# Mutating a minibinder against a Mov34/MPN/PAD-1 family protein

Target, a Mov34/MPN/PAD-1 family protein from Gammaproteobacteria (possibly one domain of it): MSELVSTKDGNIFVRIEEDVIKVLEGHRQLTLNQPESGGILIGEYRGPHLNVIKVTTPNDGDIQSRFRFFRRSKQHQSIASKIWKESNETQTFIGDWHTHPEDHPRPSSIDITDWKRKLGNRKMVVIIQGRVSRWYGVWDGDKLIEARKERGFF

Starting binder, 85 residues: MLLKGVVIYVFAKESPDKFEIIAIVKIPKKEARKNPKIRGKVGKDYVTVPLRFFEKNKEEAFEEAKKIFEKLQLDYEQFLKAYSQ

Computed backbone of the complex, before any changes:
Amino acid sequence: MSELVSTKDGNIFVRIEEDVIKVLEGHRQLTLNQPESGGILIGEYRGPHLNVIKVTTPNDGDIQSRFRFFRRSKQHQSIASKIWKESNETQTFIGDWHTHPEDHPRPSSIDITDWKRKLGNRKMVVIIQGRVSRWYGVWDGDKLIEARKERGFF
Amino acid sequence: MLLKGVVIYVFAKESPDKFEIIAIVKIPKKEARKNPKIRGKVGKDYVTVPLRFFEKNKEEAFEEAKKIFEKLQLDYEQFLKAYSQ
Repeated sequence: MSELVSTKDGNIFVRIEEDVIKVLEGHRQLTLNQPESGGILIGEYRGPHLNVIKVTTPNDGDIQSRFRFFRRSKQHQSIASKIWKESNETQTFIGDWHTHPEDHPRPSSIDITDWKRKLGNRKMVVIIQGRVSRWYGVWDGDKLIEARKERGFF
Repeated sequence: MLLKGVVIYVFAKESPDKFEIIAIVKIPKKEARKNPKIRGKVGKDYVTVPLRFFEKNKEEAFEEAKKIFEKLQLDYEQFLKAYSQ
């Protein structure tokens, strides 16, 4: 089942495909020696809202350690470009994800600095996968807006 | 009949054995207070209500959506228009 996430002000909704959620959960840092993982999020804009459809994962060009994922591989961009063309220019790079080794993650100052550099002035989804829960945010092009999973549907 | 809300967005996903719809509706606070089943995020002037229809196929998902839209006195034609975008 997909997830629906909303910013605290209720103005931005993000839908996340079940298959994307499964990939993030498969990369949880469940042991002390497991390296930090990450990649990009791919999907579509729907007015002010976002639909996360696909995700990339680490490959040989990336750098992974217990406490740092550094996305270096050109393959992430190549995958995004291919999907963009194949989707008739509707699905594009719309965010970033990585893991934290704690149960209930929150962004560090390093995470925020990295996002400022990588995400530019575009609206983007950011996700941190912990061991138990996920932290969600929307980068509005300048600042980070915390979002939370919707639990009640009619 | 009077229509009580506005459909803002529809997300839909078809899979081989599943069809999912999420409809996001804004209902004026005074109208939402008249129906205790309407629950959502309370804003300044409206309540934002996410609806989910998750069924085996598209036909069943739309049948459930129509039933719920009628029950809540929401504009089903607006939902269809938003889906088609």

The site takes in the target's N-terminal residues, strands bearing Phe13, Arg15, Arg46 and His49, and the C-terminal Phe153 and Phe154. The binder faces it mainly with three strands and its second helix.

All structures and outcomes here are computed by structure prediction, not measured. Each mutant is made from, and compared with, the baseline, meaning the best design so far. Mutations are always in the binder.

## Mutant 1

Q: What do Glu20→Asn in strand 2 and Leu72→Tyr in helix 2 do together?

A: The modelled interface deteriorates, and the binder's placement becomes uncertain. Glu20 forms a salt bridge with target Arg15 and a hydrogen bond with target Ser2, while Leu72 rests against target Phe154. Asparagine is shorter and uncharged, and tyrosine is bulkier than leucine, so either could be responsible.

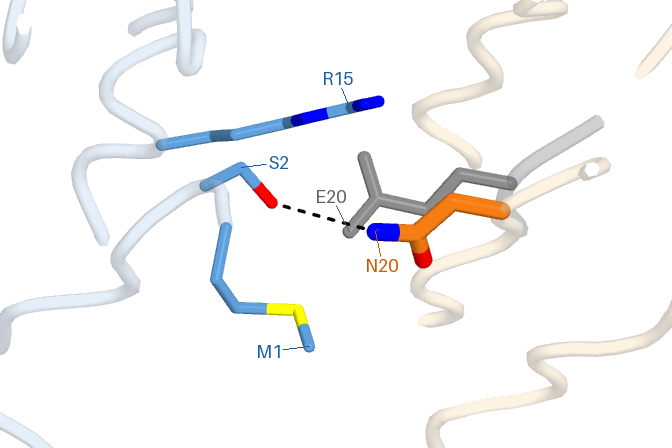
Glu20→Asn near target Met1, Ser2 and Arg15, with the old side chain gray, the new one orange and target residues blue. Only one of the repeated predictions is pictured each time, with dashes for its possible hydrogen bonds; the description keeps to bonds found in a majority of the models.

## Mutant 2

Q: How does Arg52→Lys in strand 3 fare?

A: It brings a predicted loss, with no reliable pose. Arg52 lies against target Met1 and Phe153 and hydrogen-bonds to the Ser2 backbone. Lysine keeps the charge, which suggests that arginine's reach and flat, hydrogen-bonding guanidinium group are what matter.

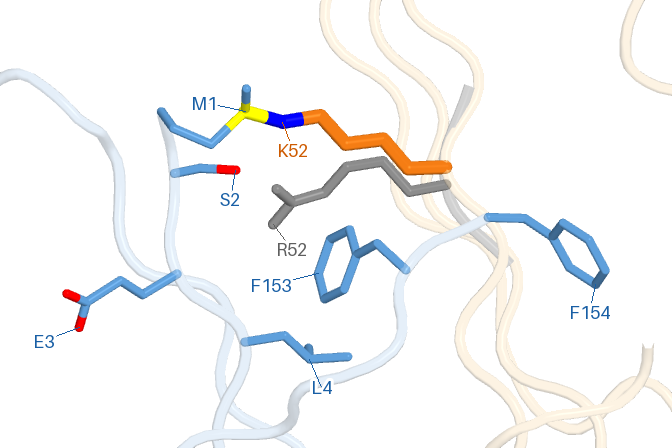
Arg52→Lys with target residues Met1 to Leu4, Phe153 and Phe154.

## Mutant 3

Q: What follows from pairing Arg52→Ala with Ile68→Gln in helix 2?

A: The modelled interaction gets much weaker, and the binder cannot be placed with confidence. Alanine removes most of the side chain that spans the target's two ends, while glutamine puts a polar group where Ile68 touches target Phe154. Mutant 2 makes position 52 a suspect, but the effects are not separated.

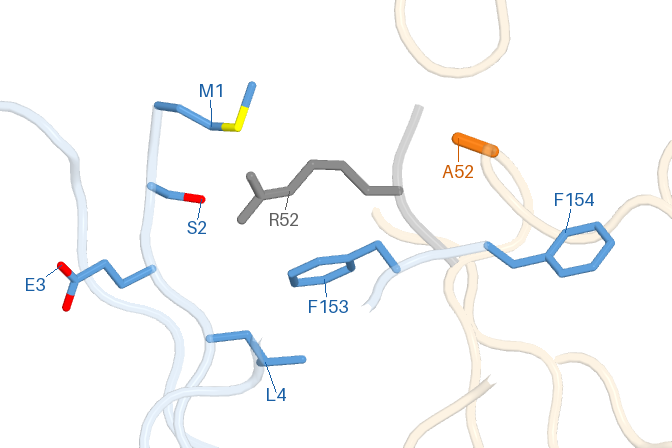
Arg52→Ala laid onto the baseline's pose, with target Met1 to Leu4, Phe153 and Phe154.

## Mutant 4

Q: What is the effect of Leu72→Pro in helix 2?

A: A large predicted loss follows, leaving no dependable pose. Leu72 offers a hydrophobic surface to target Phe154. Proline shrinks that surface and lacks the amide hydrogen a helix needs, so the damage may extend to the binder's fold.

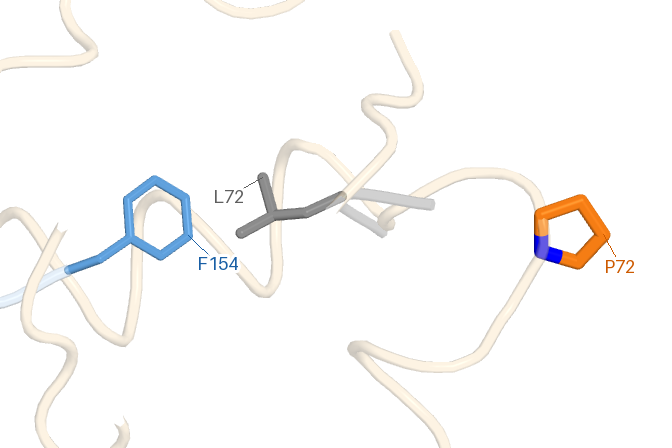
Leu72→Pro laid onto the baseline's pose, near target Phe154.

## Mutant 5

Q: What happens with Lys18→Gly in strand 2?

A: The modelled interface deteriorates sharply, and the pose is uncertain. Contacts do not explain this, since Lys18 has no consistent partner on the target. Glycine may loosen the strand leading to Glu20.

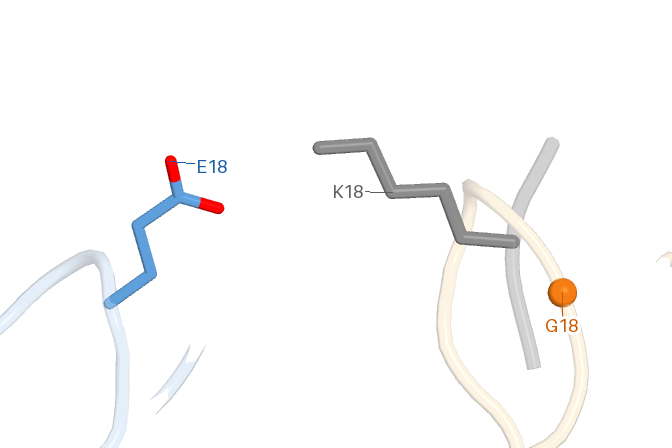
Lys18→Gly near target Glu18.

## Mutant 6

Q: How do Tyr9→Arg and Lys13→Ile, both in strand 1, affect the complex?

A: The modelled interaction becomes far weaker, with no trustworthy placement. Tyr9 lies along the target from Arg46 to His49, and Lys13 forms a salt bridge with target Glu17. The mutant brings a positive charge near Arg46 and removes the one facing Glu17. Either could hurt.

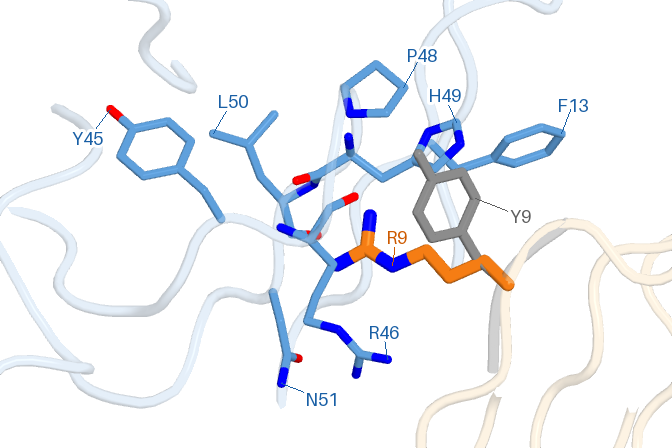
Tyr9→Arg laid onto the baseline's pose, with target residues including Arg46, Pro48 and His49.

## Mutant 7

Q: What comes of Ile24→Met in strand 2?

A: The result is a predicted loss and an unsettled pose. Ile24 sits against target Phe13. Methionine is also hydrophobic, but isoleucine's compact, branched shape favors a strand and may present a firmer surface to the ring.

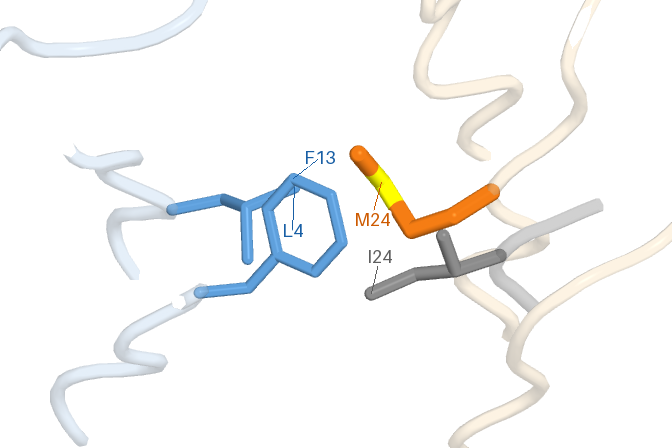
Ile24→Met near target Leu4 and Phe13.

## Mutant 8

Q: What does Ile8→Asp in strand 1 do?

A: The modelled interface improves, and this mutant becomes the baseline. Ile8 has no lasting target contact, whereas Asp8 hydrogen-bonds to target His49. A carboxylate suits a histidine partner, which plausibly explains the gain.

Elsewhere, binder Pro50 gains contact with target Phe13 but loses its backbone hydrogen bond to Phe154. Binder Ile22 parts from target Phe153, and binder Lys41 from the Thr7 backbone.

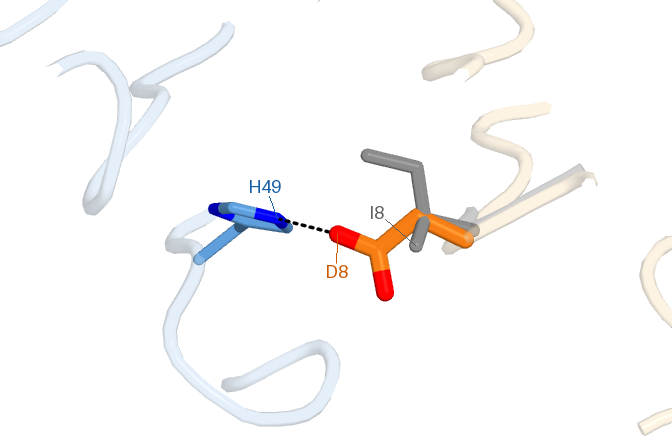
Ile8→Asp beside target His49.

## Mutant 9

Q: With Asp8 carried forward, how does Glu20→Gln fare?

A: The predicted loss is large, and the pose is no longer reliable. Glutamine nearly matches glutamate in size and could still hydrogen-bond to target Ser2, but it cannot form the salt bridge with Arg15. This points to the negative charge as the key feature.

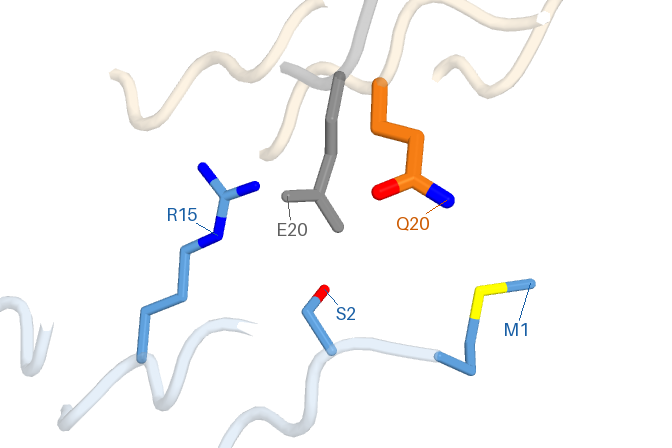
Glu20→Gln near target Met1, Ser2 and Arg15.

## Mutant 10

Q: What results from Glu20→Lys together with Thr48→Trp in strand 3?

A: The modelled interaction weakens greatly, and no convincing pose emerges. Lysine puts a like charge opposite target Arg15, and tryptophan may crowd target Phe13, which Thr48 touches. Losing Glu20 could be enough, so this says little about tryptophan itself.

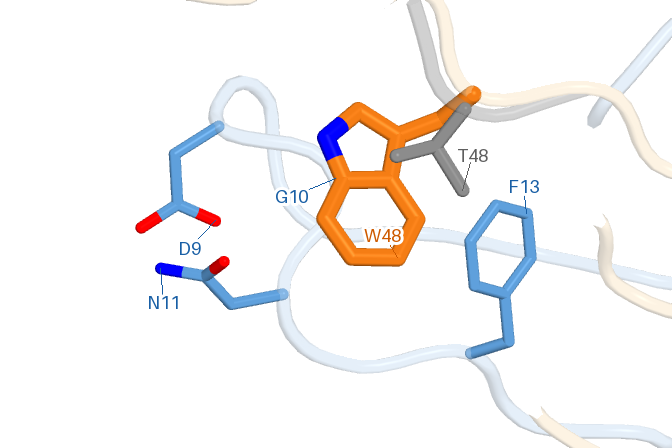
Thr48→Trp laid onto the baseline's pose, with target Asp9, Gly10, Asn11 and Phe13.

## Mutant 11

Q: What about Thr48→Ile alone?

A: The modelled interface is essentially unchanged, and the baseline keeps Thr48. Isoleucine, branched like threonine, still meets target Phe13 and also reaches Gly10. Meanwhile binder Pro50 leaves target Leu4, and binder Lys18 loses a salt bridge that the current baseline makes with target Glu18. These shifts may cancel out.

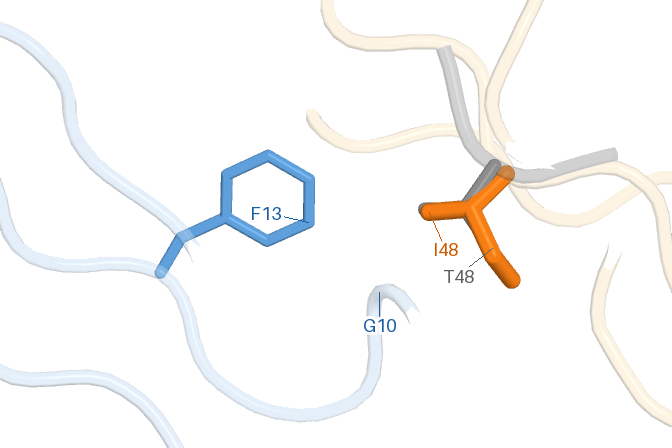
Thr48→Ile beside target Gly10 and Phe13.

## Mutant 12

Q: What does Phe54→Glu in strand 3 change?

A: There is no clear predicted gain or loss, so Phe54 stays. Its ring rests on target Met1, which glutamate only grazes. That contact with the end of the chain appears to contribute little.

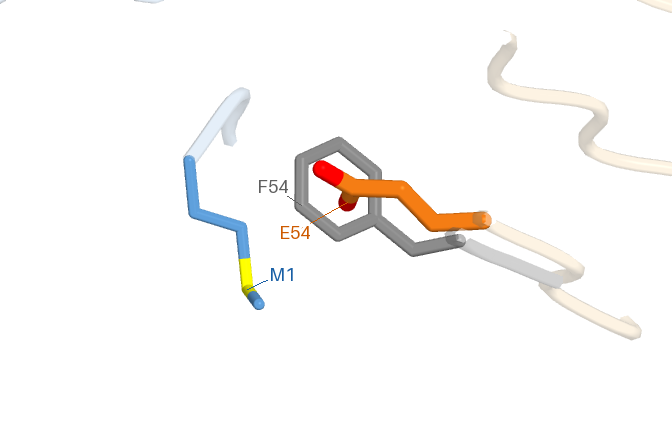
Phe54→Glu near target Met1.

## Mutant 13

Q: How do two loop mutations, Lys41→Asp and Gln85→Trp, fare together?

A: The modelled interface deteriorates severely, leaving the placement in doubt. In the baseline, Lys41 hydrogen-bonds to target Ser6, touches Gly10 and forms a salt bridge with Glu150, which aspartate would repel. Gln85 hydrogen-bonds to target Arg46 through its backbone, something tryptophan could in principle retain. The charge reversal seems the likelier cause, but it is not tested alone.

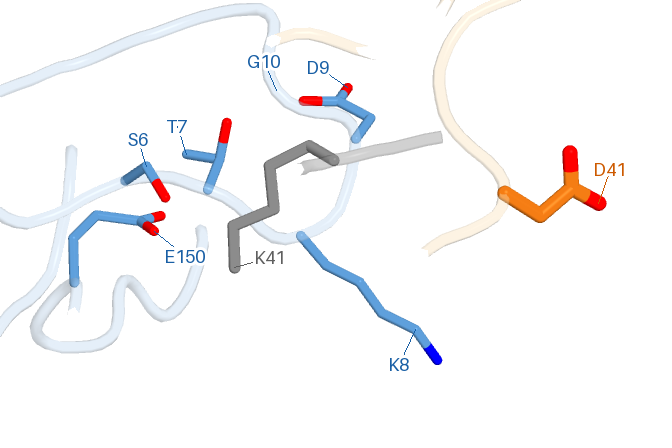
Lys41→Asp laid onto the baseline's pose, with target Ser6 to Gly10 and Glu150.

## Mutant 14

Q: What is the outcome of Glu20→Met?

A: The modelled interaction is much weaker, and the binder has no settled position. Methionine has the length, but can replace neither the salt bridge to target Arg15 nor, effectively, the hydrogen bond to Ser2. Every replacement tried here removes the negative charge, and every such mutant shows a predicted loss.

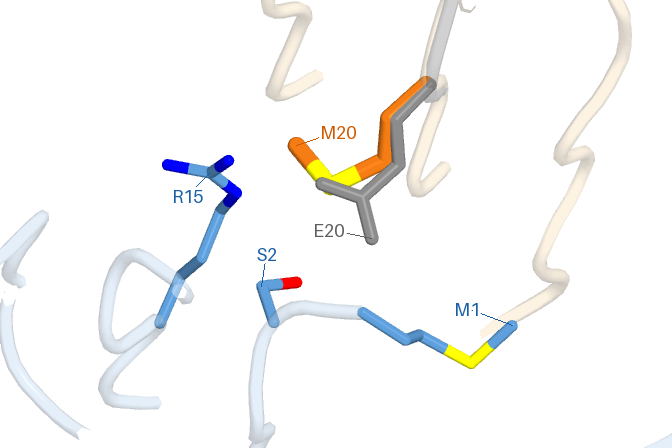
Glu20→Met near target Met1, Ser2 and Arg15.

## Mutant 15

Q: What do Pro50→Leu in strand 3 and Ile68→Ala in helix 2 do together?

A: They give a predicted gain, and both enter the baseline. Leu50 keeps proline's contacts with target Leu4 and Phe13, adds Glu150 and Phe153, and makes a backbone hydrogen bond with Phe154. Leucine suits this largely hydrophobic patch and fits a strand more readily. Ala68 touches target Phe154, which Ile68 no longer does consistently in the preceding baseline.

Binder Phe11 also reaches target Leu4, and binder Lys26 hydrogen-bonds to the Gly10 backbone. Binder Tyr9 trades contact with target Gly47 and Pro48 for a hydrogen bond to Arg46, while binder Val10 loses its own bond to that arginine.

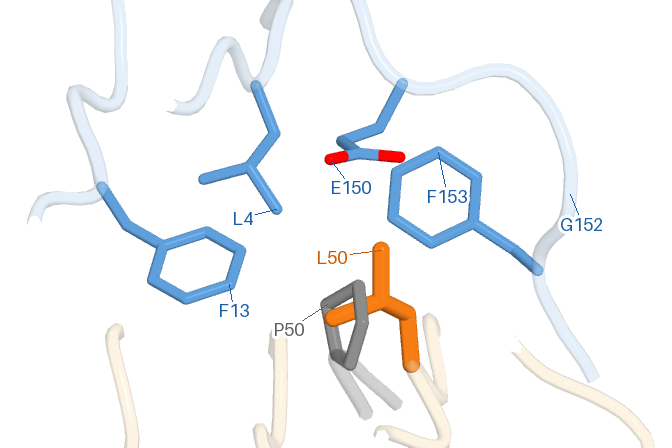
Pro50→Leu among target Leu4, Phe13, Glu150, Gly152 and Phe153.

## Mutant 16

Q: What happens with Leu50→Pro while Ala68 is kept?

A: The modelled interface deteriorates, so Leu50 stays. Proline still touches target Leu4, Phe13 and Phe153, but loses Glu150 and the backbone bond to Phe154. The new contacts of binder Tyr9, Phe11 and Lys26 disappear too. This reversal shows that Leu50 contributes in the predictions, while Ala68's share remains unknown.

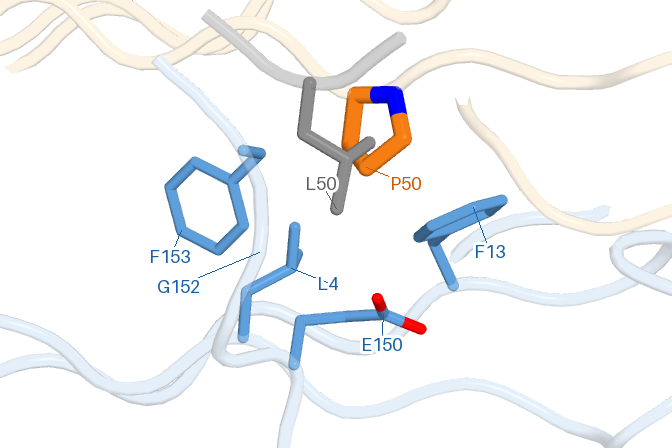
Leu50→Pro among target Leu4, Phe13, Glu150, Gly152 and Phe153.

## Mutant 17

Q: What is the effect of Tyr9→Gly in strand 1?

A: The modelled interaction gets stronger, making this the new baseline. Tyr9 hydrogen-bonds to target Arg46 and leans on it and His49, whereas glycine only brushes His49. However, binder Asp8 gains a backbone hydrogen bond to His49, and binder Phe11 reaches target His49 and Leu50, although binder Phe54 leaves Met1.

Removing the ring probably lets strand 1 settle closer to the target. The long arginine in mutant 6 would not have freed that space.

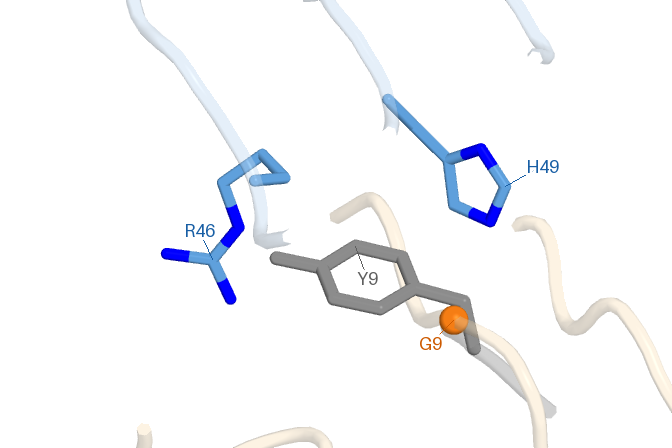
Tyr9→Gly near target Arg46 and His49.

## The final design

Mutant 17 is the best overall, carrying Ile8→Asp, Tyr9→Gly, Pro50→Leu and Ile68→Ala. Its modelled interface is confident and much improved over the start, though real binding is untested.

Final sequence: MLLKGVVDGVFAKESPDKFEIIAIVKIPKKEARKNPKIRGKVGKDYVTVLLRFFEKNKEEAFEEAKKAFEKLQLDYEQFLKAYSQ

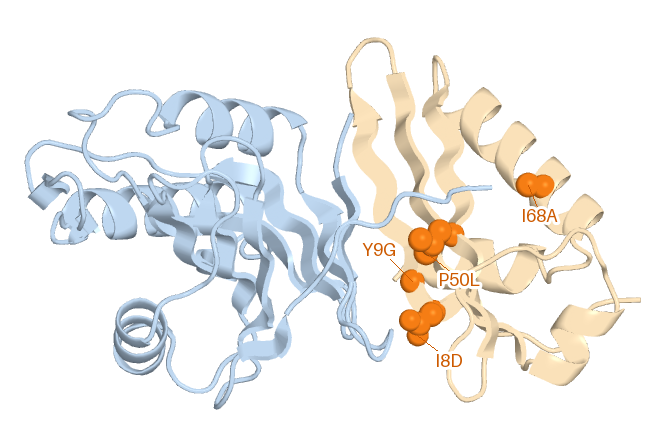
The final complex, with the target pale blue, the binder pale orange and side chains that differ from the start as orange spheres.

## What this target wants

The predictions favor a hydrophobic center. Binder Leu50 lies against target Leu4, Phe13 and Phe153, with branched Ile24 also meeting Phe13. Binder Phe11, never mutated, spreads from target Leu4 across to His49. Binder Leu51, Ala68 and Leu72 surround target Phe154.

Around that center, they favor specific polar partners: binder Glu20 for target Arg15 and Ser2, binder Arg52 for target Met1, Ser2 and Phe153, and binder Asp8 for target His49, with a tiny glycine at position 9. Binder Lys13 and Lys41 complement target Glu17 and Glu150, though each is only changed alongside another mutation. Binder position 48 accepts threonine or isoleucine, and position 54 phenylalanine or glutamate.

The predictions argue against removing the negative charge at binder position 20, using lysine at 52 or methionine at 24, and placing proline at 50 or 72 or glycine at 18.